# Designing a minibinder against a Thermus single-stranded DNA-binding protein

A lone tryptophan sits among the strands of this site on the single-stranded DNA-binding protein from Thermus, with isoleucines and many charged residues for company.

Target sequence: MNEVVISGVVSQVQERGKVLEITLVGKPHQGAFFRVRLKAFGKVKEALQGTLKEGEAVGVLGSLIAREREGKPSEFEVAVRKTVKLEDGAVKENQRGPYLEGAVNQVLLGGYLGKDPDLRYIPIPASEGEEPGAIALLHARVAARAGDRTVWVTVKAWGETAEAAADALKKGSFVVLRGRYRLESYEKDGEKVFRPVVIAEEFLLQGRNGKAEVEEDEDDLPF

Starting binder, 85 residues: MRREEIEMRDPTPEEEDLLDRALDDFFEQFPDIPRGRIVGVDGLPVDGYSKFLVLFLDDDGDLYVLEVDVDGDFIDKKLAYRRRR

The predicted pose of the binder on its target:
Amino acid sequence: MNEVVISGVVSQVQERGKVLEITLVGKPHQGAFFRVRLKAFGKVKEALQGTLKEGEAVGVLGSLIAREREGKPSEFEVAVRKTVKLEDGAVKENQRGPYLEGAVNQVLLGGYLGKDPDLRYIPIPASEGEEPGAIALLHARVAARAGDRTVWVTVKAWGETAEAAADALKKGSFVVLRGRYRLESYEKDGEKVFRPVVIAEEFLLQGRNGKAEVEEDEDDLPF
Amino acid sequence: MRREEIEMRDPTPEEEDLLDRALDDFFEQFPDIPRGRIVGVDGLPVDGYSKFLVLFLDDDGDLYVLEVDVDGDFIDKKLAYRRRR
């Protein structure tokens, strides 16, 4: 399982050799703005060449693919399979430019963990009379199928979703997830670079029987 | 499994200016979220990754974790705690 459903306003279309690069900008009703970098190859590139224009709203069906670069860590990109123009799309504008209001951003992914997930907690200040708390943040590396290739996907999760995944998943665990594409920035060697991640909103986890019959339930974690 | 806790601190004056821009962007994207104040930050590099984790407490008492990049661009939010009403 490796499926992307995403929509937005075309902010850039650029041909680079045999690849057509497309950037979309959207805002889900209840989410932050996102940008997605898309790649079109072969027949899909030919069908889109000269027909996509900046400022148009589009919907995309695609998949995650491996980003192959000599001597560099494996990353993922989004490959376009099909598009549709959204002629009645709610195109709006803000300080960052035009975007699609009510945009779709969905990723369905199945794969295996390359290592144990990293689980961290952010402490939450307690109000008077209330218990102190924390919110969990999980990072994982998921190996998924992209045709005959393996695509490595950095996955993040928050809160109860993160805790449930950390309790159930280890190196080599199989997982199915639903999430969203997120293009994140970071600094490396004084240079700003962008790395795509998937924010998992839901995990479909294998049953407990796969990890042995362990656990007595622990009642002492009210926090 | 050992669980790692992130330590939160007050922002520096330079960070305050940068985070003010991020908050302006956040409020533009989520106009229904009330104003409020930053109650903690942490600049955590992970695998060469640099950004801020920001605890934002709105005037209604809801607490958010904001992700902000090193240039002050707002990235994402997560509701961490909702005050009972």
């Amino acid at each position: 399982m490796n499926e992307v459903v995403i929509s937005g306003v075309v902010s850039q279309v650029q041909e680079r050799g045999k690849v057509l690069e497309i950037t979309l900008v959207g805002k889900p009703h209840q989410g932050a703005f996102f940008r997605v970098r898309l790649k079109a190859f072969g027949k899909v590139k030919e069908a889109l060449q000269g027909t996509l224009k900046e400022g148009e709203a589009v919907g995309v069906l695609g998949s995650l693919i491996a980003r192959e670069r000599e001597g560099k860590p494996s990353e993922f990109e989004v490959a376009v399979r099909k598009t549709v123009k959204l002629e009645d799309g709610a195109v709006k504008e803000n300080q960052r430019g035009p975007y699609l209001e009510g945009a779709v951003n969905q990723v369905l992914l199945g794969g295996y963990l390359g290592k144990d997930p990293d689980l961290r907690y952010i402490p939450i200040p307690a109000s008077e009379g209330e218990e102190p708390g924390a919110i969990a943040l999980l990072h994982a590396r998921v190996a998924a199928r992209a045709g005959d290739r393996t695509v490595w996907v950095t996955v993040k999760a928050w809160g109860e979703t993160a805790e449930a995944a950390a309790d159930a998943l280890k190196k080599g665990s199989f997982v199915v997830l639903r999430g969203r594409y997120r293009l994140e920035s970071y600094e490396k060697d004084g240079e700003k670079v962008f790395r795509p991640v998937v924010i998992a909103e839901e995990f479909l986890l294998q049953g407990r029987n796969g990890k042995a019959e362990v656990e007595e339930d622990e009642d002492d974690l009210p926090f | 499994m050992r669980r790692e806790e992130i330590e939160m601190r007050d922002p520096t004056p330079e960070e305050e200016d940068l985070l003010d821009r991020a908050l302006d962007d956040f409020f533009e994207q989520f106009p229904d979220i009330p104003r409020g104040r930053i109650v903690g930050v942490d600049g955590l590099p992970v695998d060469g990754y640099s950004k801020f984790l920001v605890l934002f407490l709105d005037d209604d008492g809801d607490l958010y974790v904001l992700e902000v990049d090193v240039d002050g661009d707002f990235i994402d939010k997560k509701l961490a705690y909702r005050r009972r009403r």

All structures and binding outcomes here are computed, not measured. Each design adds mutations to the template, the best binder so far, and is compared with it. Mutated positions always belong to the binder.

## Design 1

Could E to Q at position 4, E to Q at 28 and D to N at 76 cost the binder some grip?

Yes, the predicted grip loosens sharply, and no reliable complex emerges. In the template, E4 pairs with target R120 and D76 with target R180, while E28 only grazes the target. Neutral amides cannot form those salt bridges, a plausible cause.

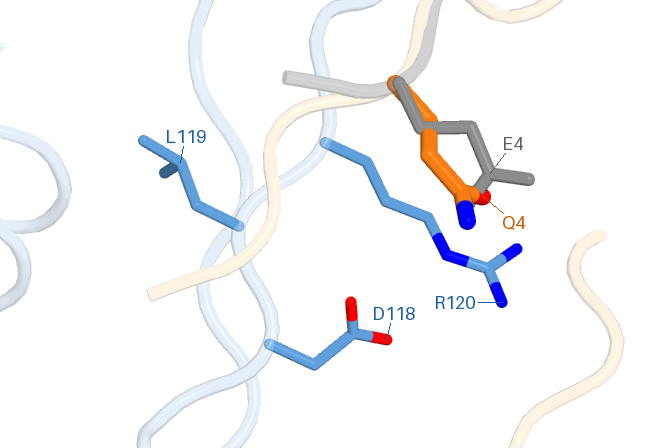
E to Q at position 4 beside target D118, L119 and R120, with the old side chain gray, the new orange and target residues blue. Each close-up shows one of several predicted models, with close polar atoms joined by dashes; some don't hold up in repeat predictions, and the text doesn't count them.

## Design 2

Do I to F at position 6, F to Y at 74 and K to L at 78 make a gain, a loss or neither?

A large predicted loss, with the binder's placement uncertain. Template I6 rests against target R120 and I122, F74 against target A32, and K78 along target I135 and W158. Bulkier or branched replacements may fit these surfaces poorly.

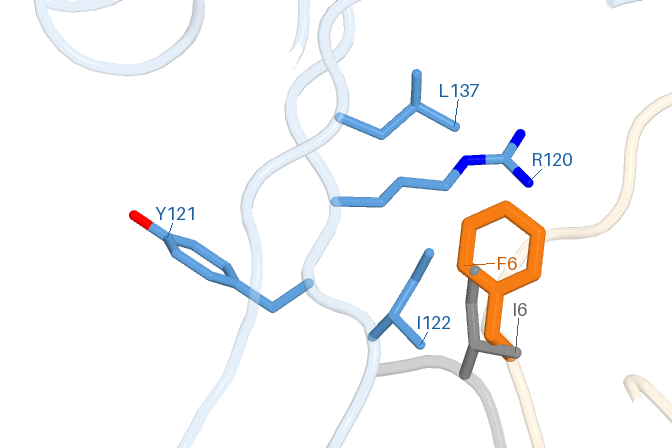
I to F at position 6, with target R120, Y121 and I122.

## Design 3

Do D to R at position 25, Q to M at 29 and V to Q at 46 improve complementarity?

No, modelled binding worsens greatly, leaving no trustworthy arrangement. Template D25 pairs with target R96, which arginine could repel. Methionine also lacks the amide suited to Q29's hydrogen bond with the backbone of target F33.

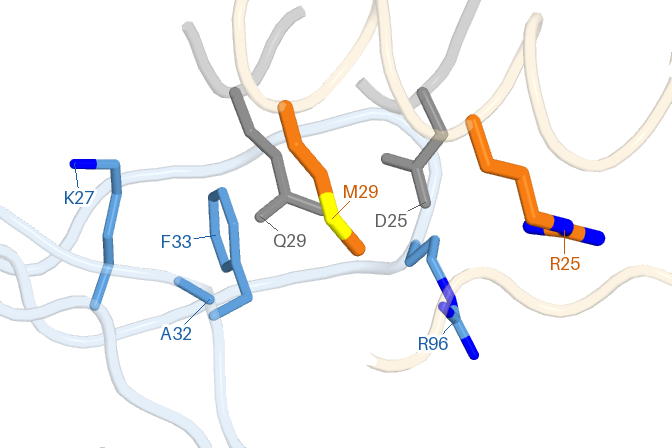
Q to M at position 29 and D to R at 25, with target K27, F33 and R96.

## Design 4

Are K to R at position 51 and K to P at 78 worth making?

Probably not; predicted binding falls steeply and the docking is unresolved. Arginine keeps the charge of K51, which pairs with target E184 but lies near target K156. Proline may distort its strand and cannot match K78's reach along target W158.

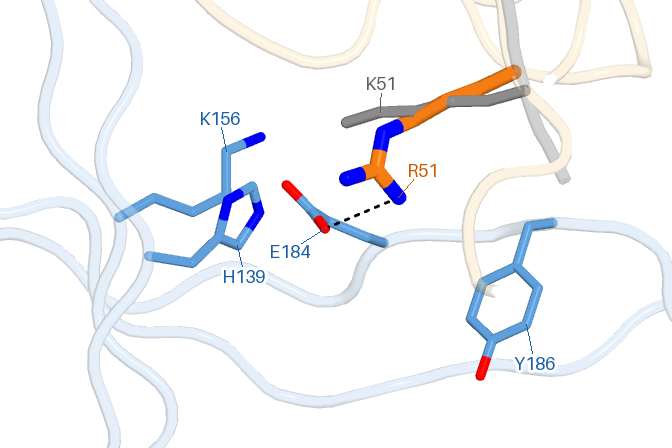
K to R at position 51, with target K156, E184 and Y186.

## Design 5

Are V to I at position 46 and S to T at 50 a help, a hindrance or neither?

A predicted help, and this becomes the template. I46 reaches target H139, where valine had no lasting contact. T50 forms a backbone hydrogen bond with target E187, which serine only brushed. Both new residues suit strands, though their separate contributions are unknown.

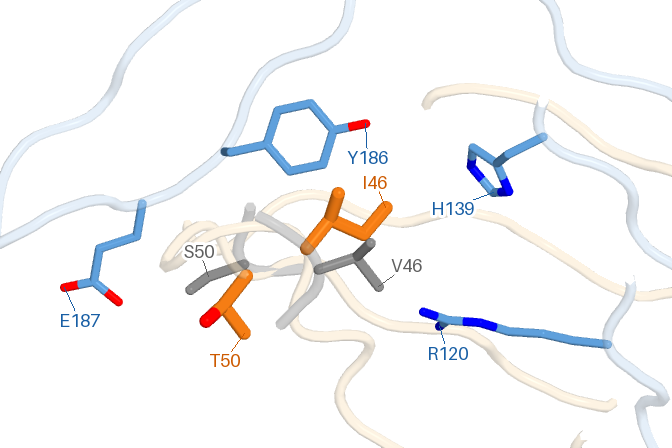
S to T at position 50 and V to I at 46, with target H139, Y186 and E187.

## Design 6

Suppose E to Q at position 15, F to Y at 30 and P to T at 45 are present. Is the binder poorer?

No, it is predicted to be better, and all three carry forward. Replacing proline frees a backbone NH, and T45 gains a backbone hydrogen bond to target R120. Nearby, binder D47 now pairs with target K115. Y30 keeps phenylalanine's contact with target A32, and position 15 stays clear.

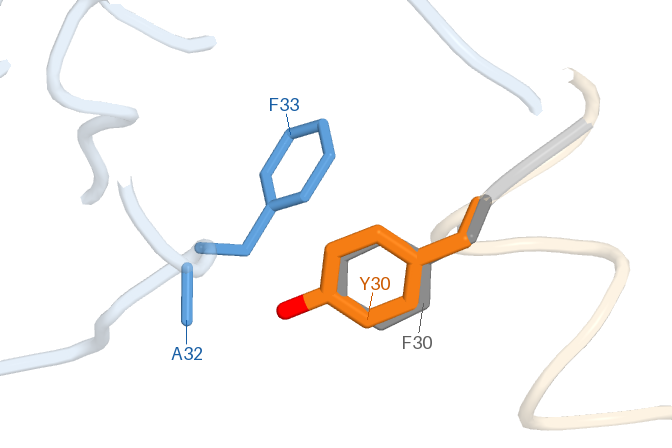
F to Y at position 30 near target A32 and F33, with the old binder laid onto the new pose.

## Design 7

Could Y to Q at position 49, V to L at 65 and D to N at 76 weaken the hold?

Yes, the computed hold is far weaker, with no dependable complex. Template Y49 nestles among target Y186, K188, V193 and R195, and V65 touches target I122 and W158. Losing the ring may matter, as may removing D76's attraction to target R180 and R182.

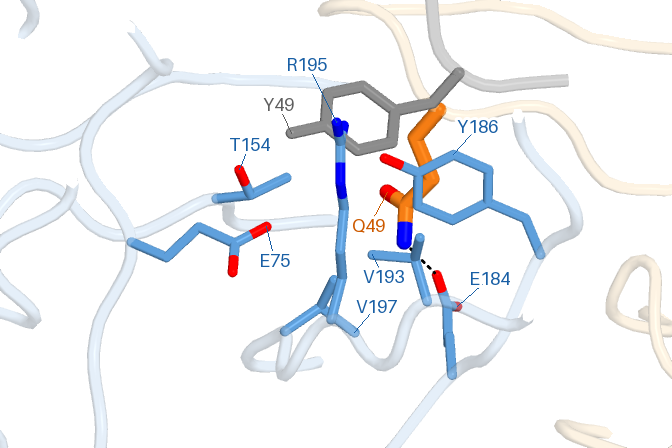
Y to Q at position 49, with target Y186, V193 and R195.

## Design 8

Is the variant with I to V at position 6, D to E at 25 and K to Y at 51 a gain, a loss or neutral?

A predicted gain, and the new template. Y51 lies against target H139 and Y186, giving up lysine's salt bridge to target E184 but plausibly relieving repulsion from target K156. V6 keeps the backbone bond to target Y121, while E25 merely skims target R96.

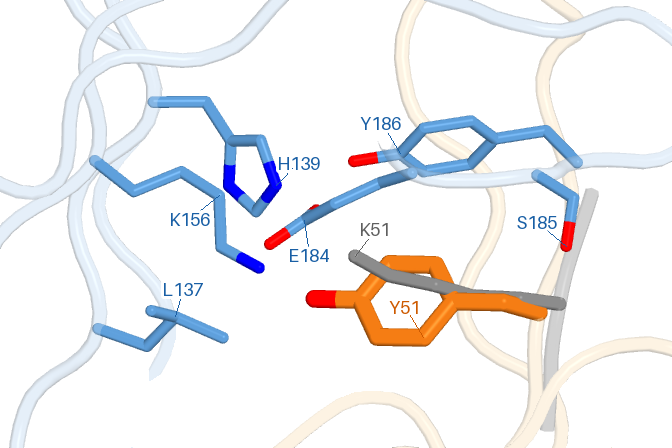
K to Y at position 51, with target H139, K156, E184 and Y186.

## Design 9

Do Y to T at position 30 and A to M at 80 improve the fit?

No, predicted binding is much worse. T30 loses tyrosine's contacts with target G31 and A32. M80 adds target I122 to alanine's partners, target I124 and I135, but binder V65 loses I122, which suggests crowding.

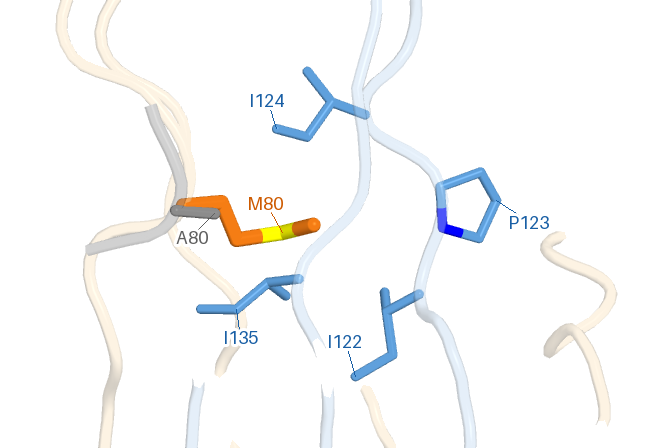
A to M at position 80, with target I122, I124 and I135.

## Design 10

Is it worth trying Y to P at position 49, L to Y at 55 and L to I at 63?

Probably not; a large drop is predicted, without a credible placement. Proline removes Y49's broad ring contact and may disrupt its strand. The replaced leucines touch target P125 and I124, where different shapes could also interfere.

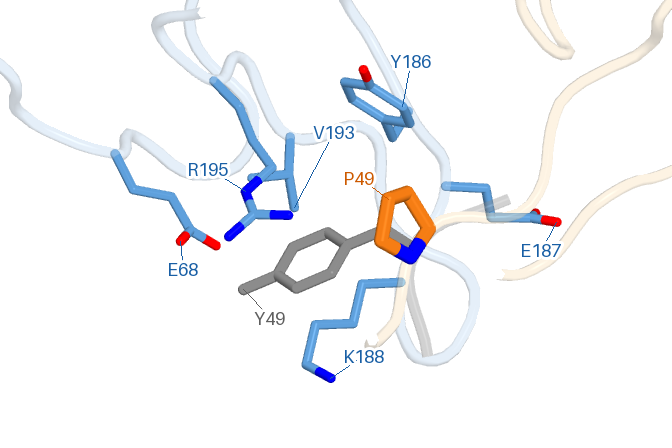
Y to P at position 49 near target Y186, V193 and R195, with the variant laid onto the earlier pose.

## Design 11

What is the verdict on E to L at position 28, Y to L at 30 and Y to E at 51?

A major predicted hindrance. L28 trades a salt bridge with target R96 for contact with target Q95, and L30 loses tyrosine's contacts. E51 pairs with target K156 but leaves target H139 and sits near target E184. Either charge at 51 seems to meet an unfriendly neighbour.

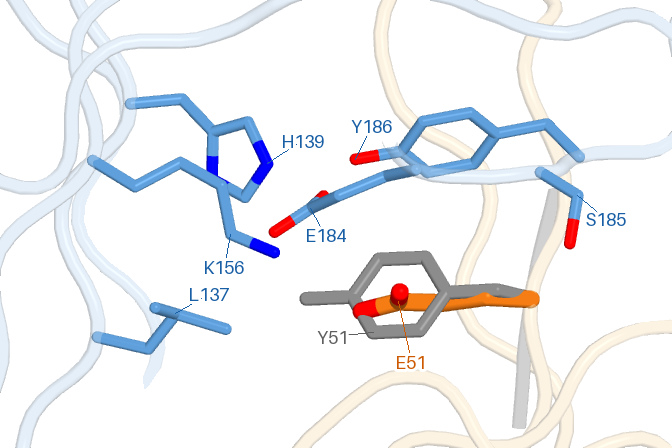
Y to E at position 51, with target H139, K156 and E184.

## Design 12

With E to I at position 5 and G to K at 43, would the binder be poorer?

No, modelled binding improves, so both enter the template. I5 meets target P123, a suitable nonpolar partner, whereas glutamate leaned on target Y121. Position 43 makes no lasting contact either way. Binder L55 also regains target I122.

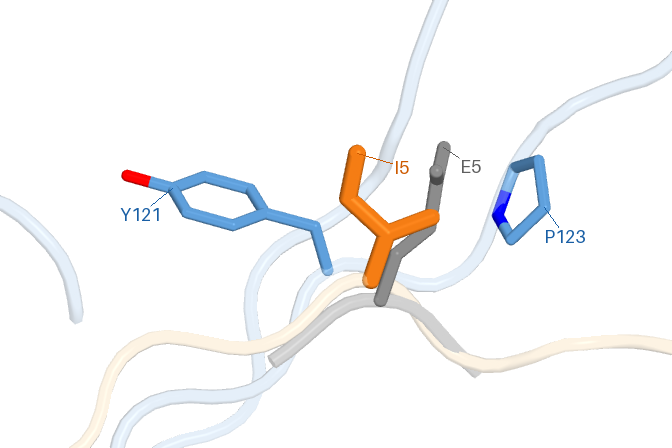
E to I at position 5, with target Y121 and P123.

## Design 13

Could R to K at position 2, Q to N at 29 and Y to F at 51 loosen the grip?

Yes, the predicted grip loosens. K2 preserves arginine's contacts with target D118 and L119, and N29 settles closer against target F33. F51 still touches target Y186 but lacks the hydroxyl for tyrosine's hydrogen bond to target H139.

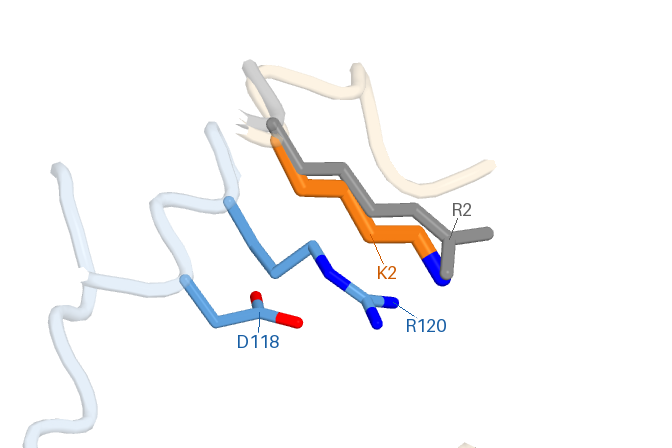
R to K at position 2, with target D118 and R120.

## Design 14

How do R to K at position 2, E to Q at 16 and Q to N at 29 rate: gain, loss or neutral?

Neutral, by prediction, so the template stays. K2 and N29 behave as in design 13, and position 16 is away from the interface. This points to the missing Y51 hydroxyl as that design's problem, assuming Q16 is not compensating.

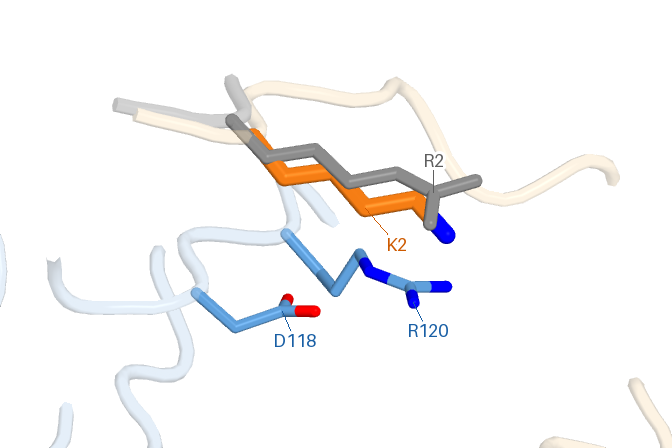
R to K at position 2, beside target D118 and R120.

## Design 15

Do L to I at position 55, E to I at 67 and I to R at 75 improve complementarity?

No, computed binding worsens greatly. I67 still touches target W158 but forfeits glutamate's salt bridge with target K156. R75 gains a hydrogen bond to target S185 yet brings positive charge near target K192. I55 shifts from target I122 to P125. The charge changes are plausible culprits.

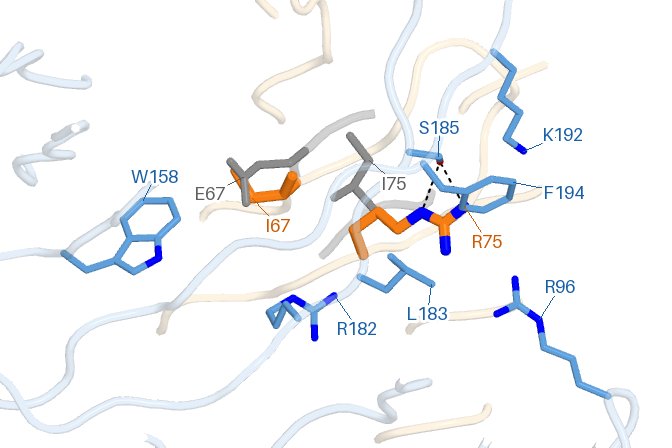
I to R at position 75 and E to I at 67, with target W158, R182, S185 and K192.

## Design 16

Are V to I at position 6, L to P at 63 and D to T at 69 worthwhile?

Probably not; binding is predicted to fall. I6 keeps valine's contacts, and P63 still touches target I124, though proline may strain its strand. T69 loses aspartate's hydrogen bond to target S185 and salt bridge with target K192.

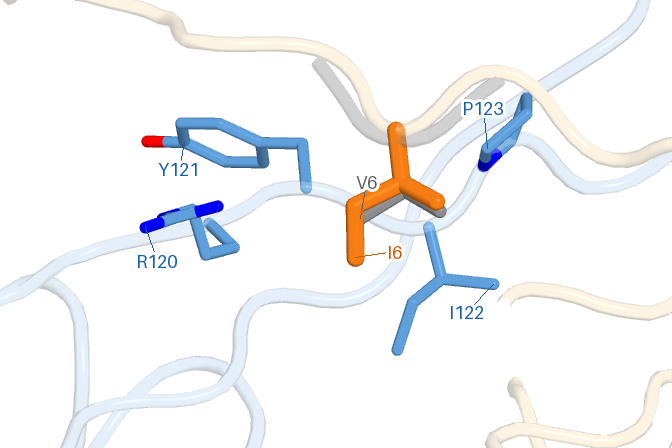
V to I at position 6, with target R120, Y121 and I122.

## Design 17

Do Q to N at position 29 and D to S at 69 help, hinder or neither?

Neither, really, in the prediction, and neither is kept. N29 gains hydrogen bonds with target K27 and F33, while S69 loses the same polar links as T69. These may offset each other, or D69 may be dispensable, making proline the likelier problem in design 16.

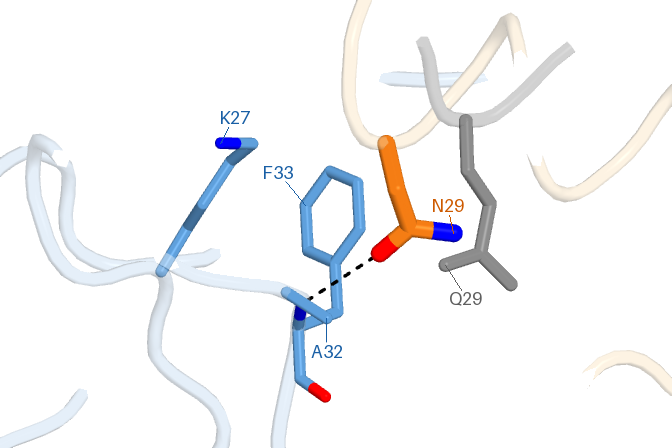
Q to N at position 29, with target K27, A32 and F33.

## Design 18

Suppose I to E at position 5, I to V at 46 and T to S at 50 are present. Does binding suffer?

No, it is expected to be about as good, and the template stands. E5 only brushes target P123, but V46 still reaches target H139 and S50 keeps the backbone bond to target E187. Binder K43 newly pairs with E187. The earlier gains therefore seem not to depend on these particular side chains in this background.

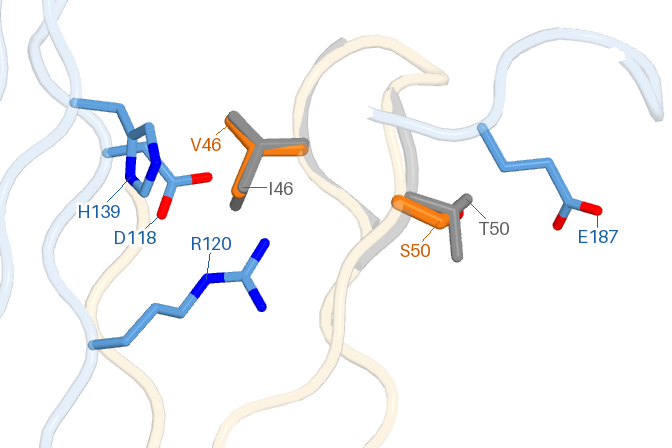
I to V at position 46 and T to S at 50, with target D118, H139 and E187.

## The best design and what the target wants

Design 12 is the best overall, with a confidently modelled interface and far better predicted binding than the start.

Final sequence: MRREIVEMRDPTPEQEDLLDRALDEFFEQYPDIPRGRIVGVDKLTIDGYTYFLVLFLDDDGDLYVLEVDVDGDFIDKKLAYRRRR

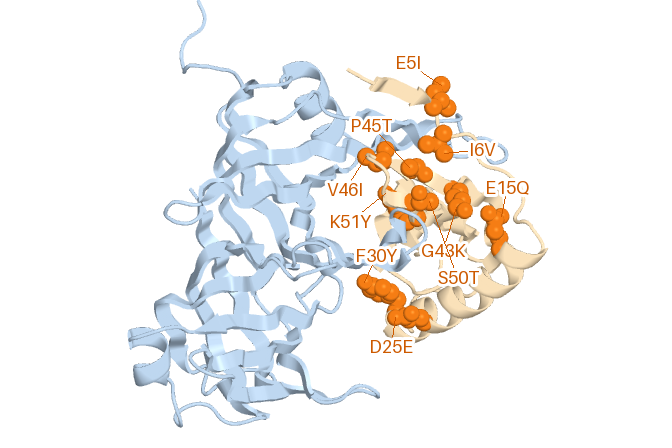
The final complex, with the target pale blue, the binder pale orange and side chains changed from the start as orange spheres.

The predictions favor backbone pairing of binder positions 2, 4 and 6 with target L119 and Y121, and of position 50 with target E187. They favor tyrosine at 51, whose ring meets target Y186 and whose hydroxyl suits target H139, and retaining the broad ring of Y49.

The target's I122, I124, I135 and W158 patch suits the binder's V6, L53, L55, L63, V65 and A80, along with the long chain of K78. Around it, the models favor acids at binder positions 4, 47, 67 and 76, facing target R120, K115, K156 and the R180 and R182 pair, respectively.

Most mutations come in groups, so the warnings are inferences. The predictions argue against prolines in strands, extra bulk at 6 or 80, charge at 51, losing the ring at 30 or 49, and new positive charges near target R96 or K192.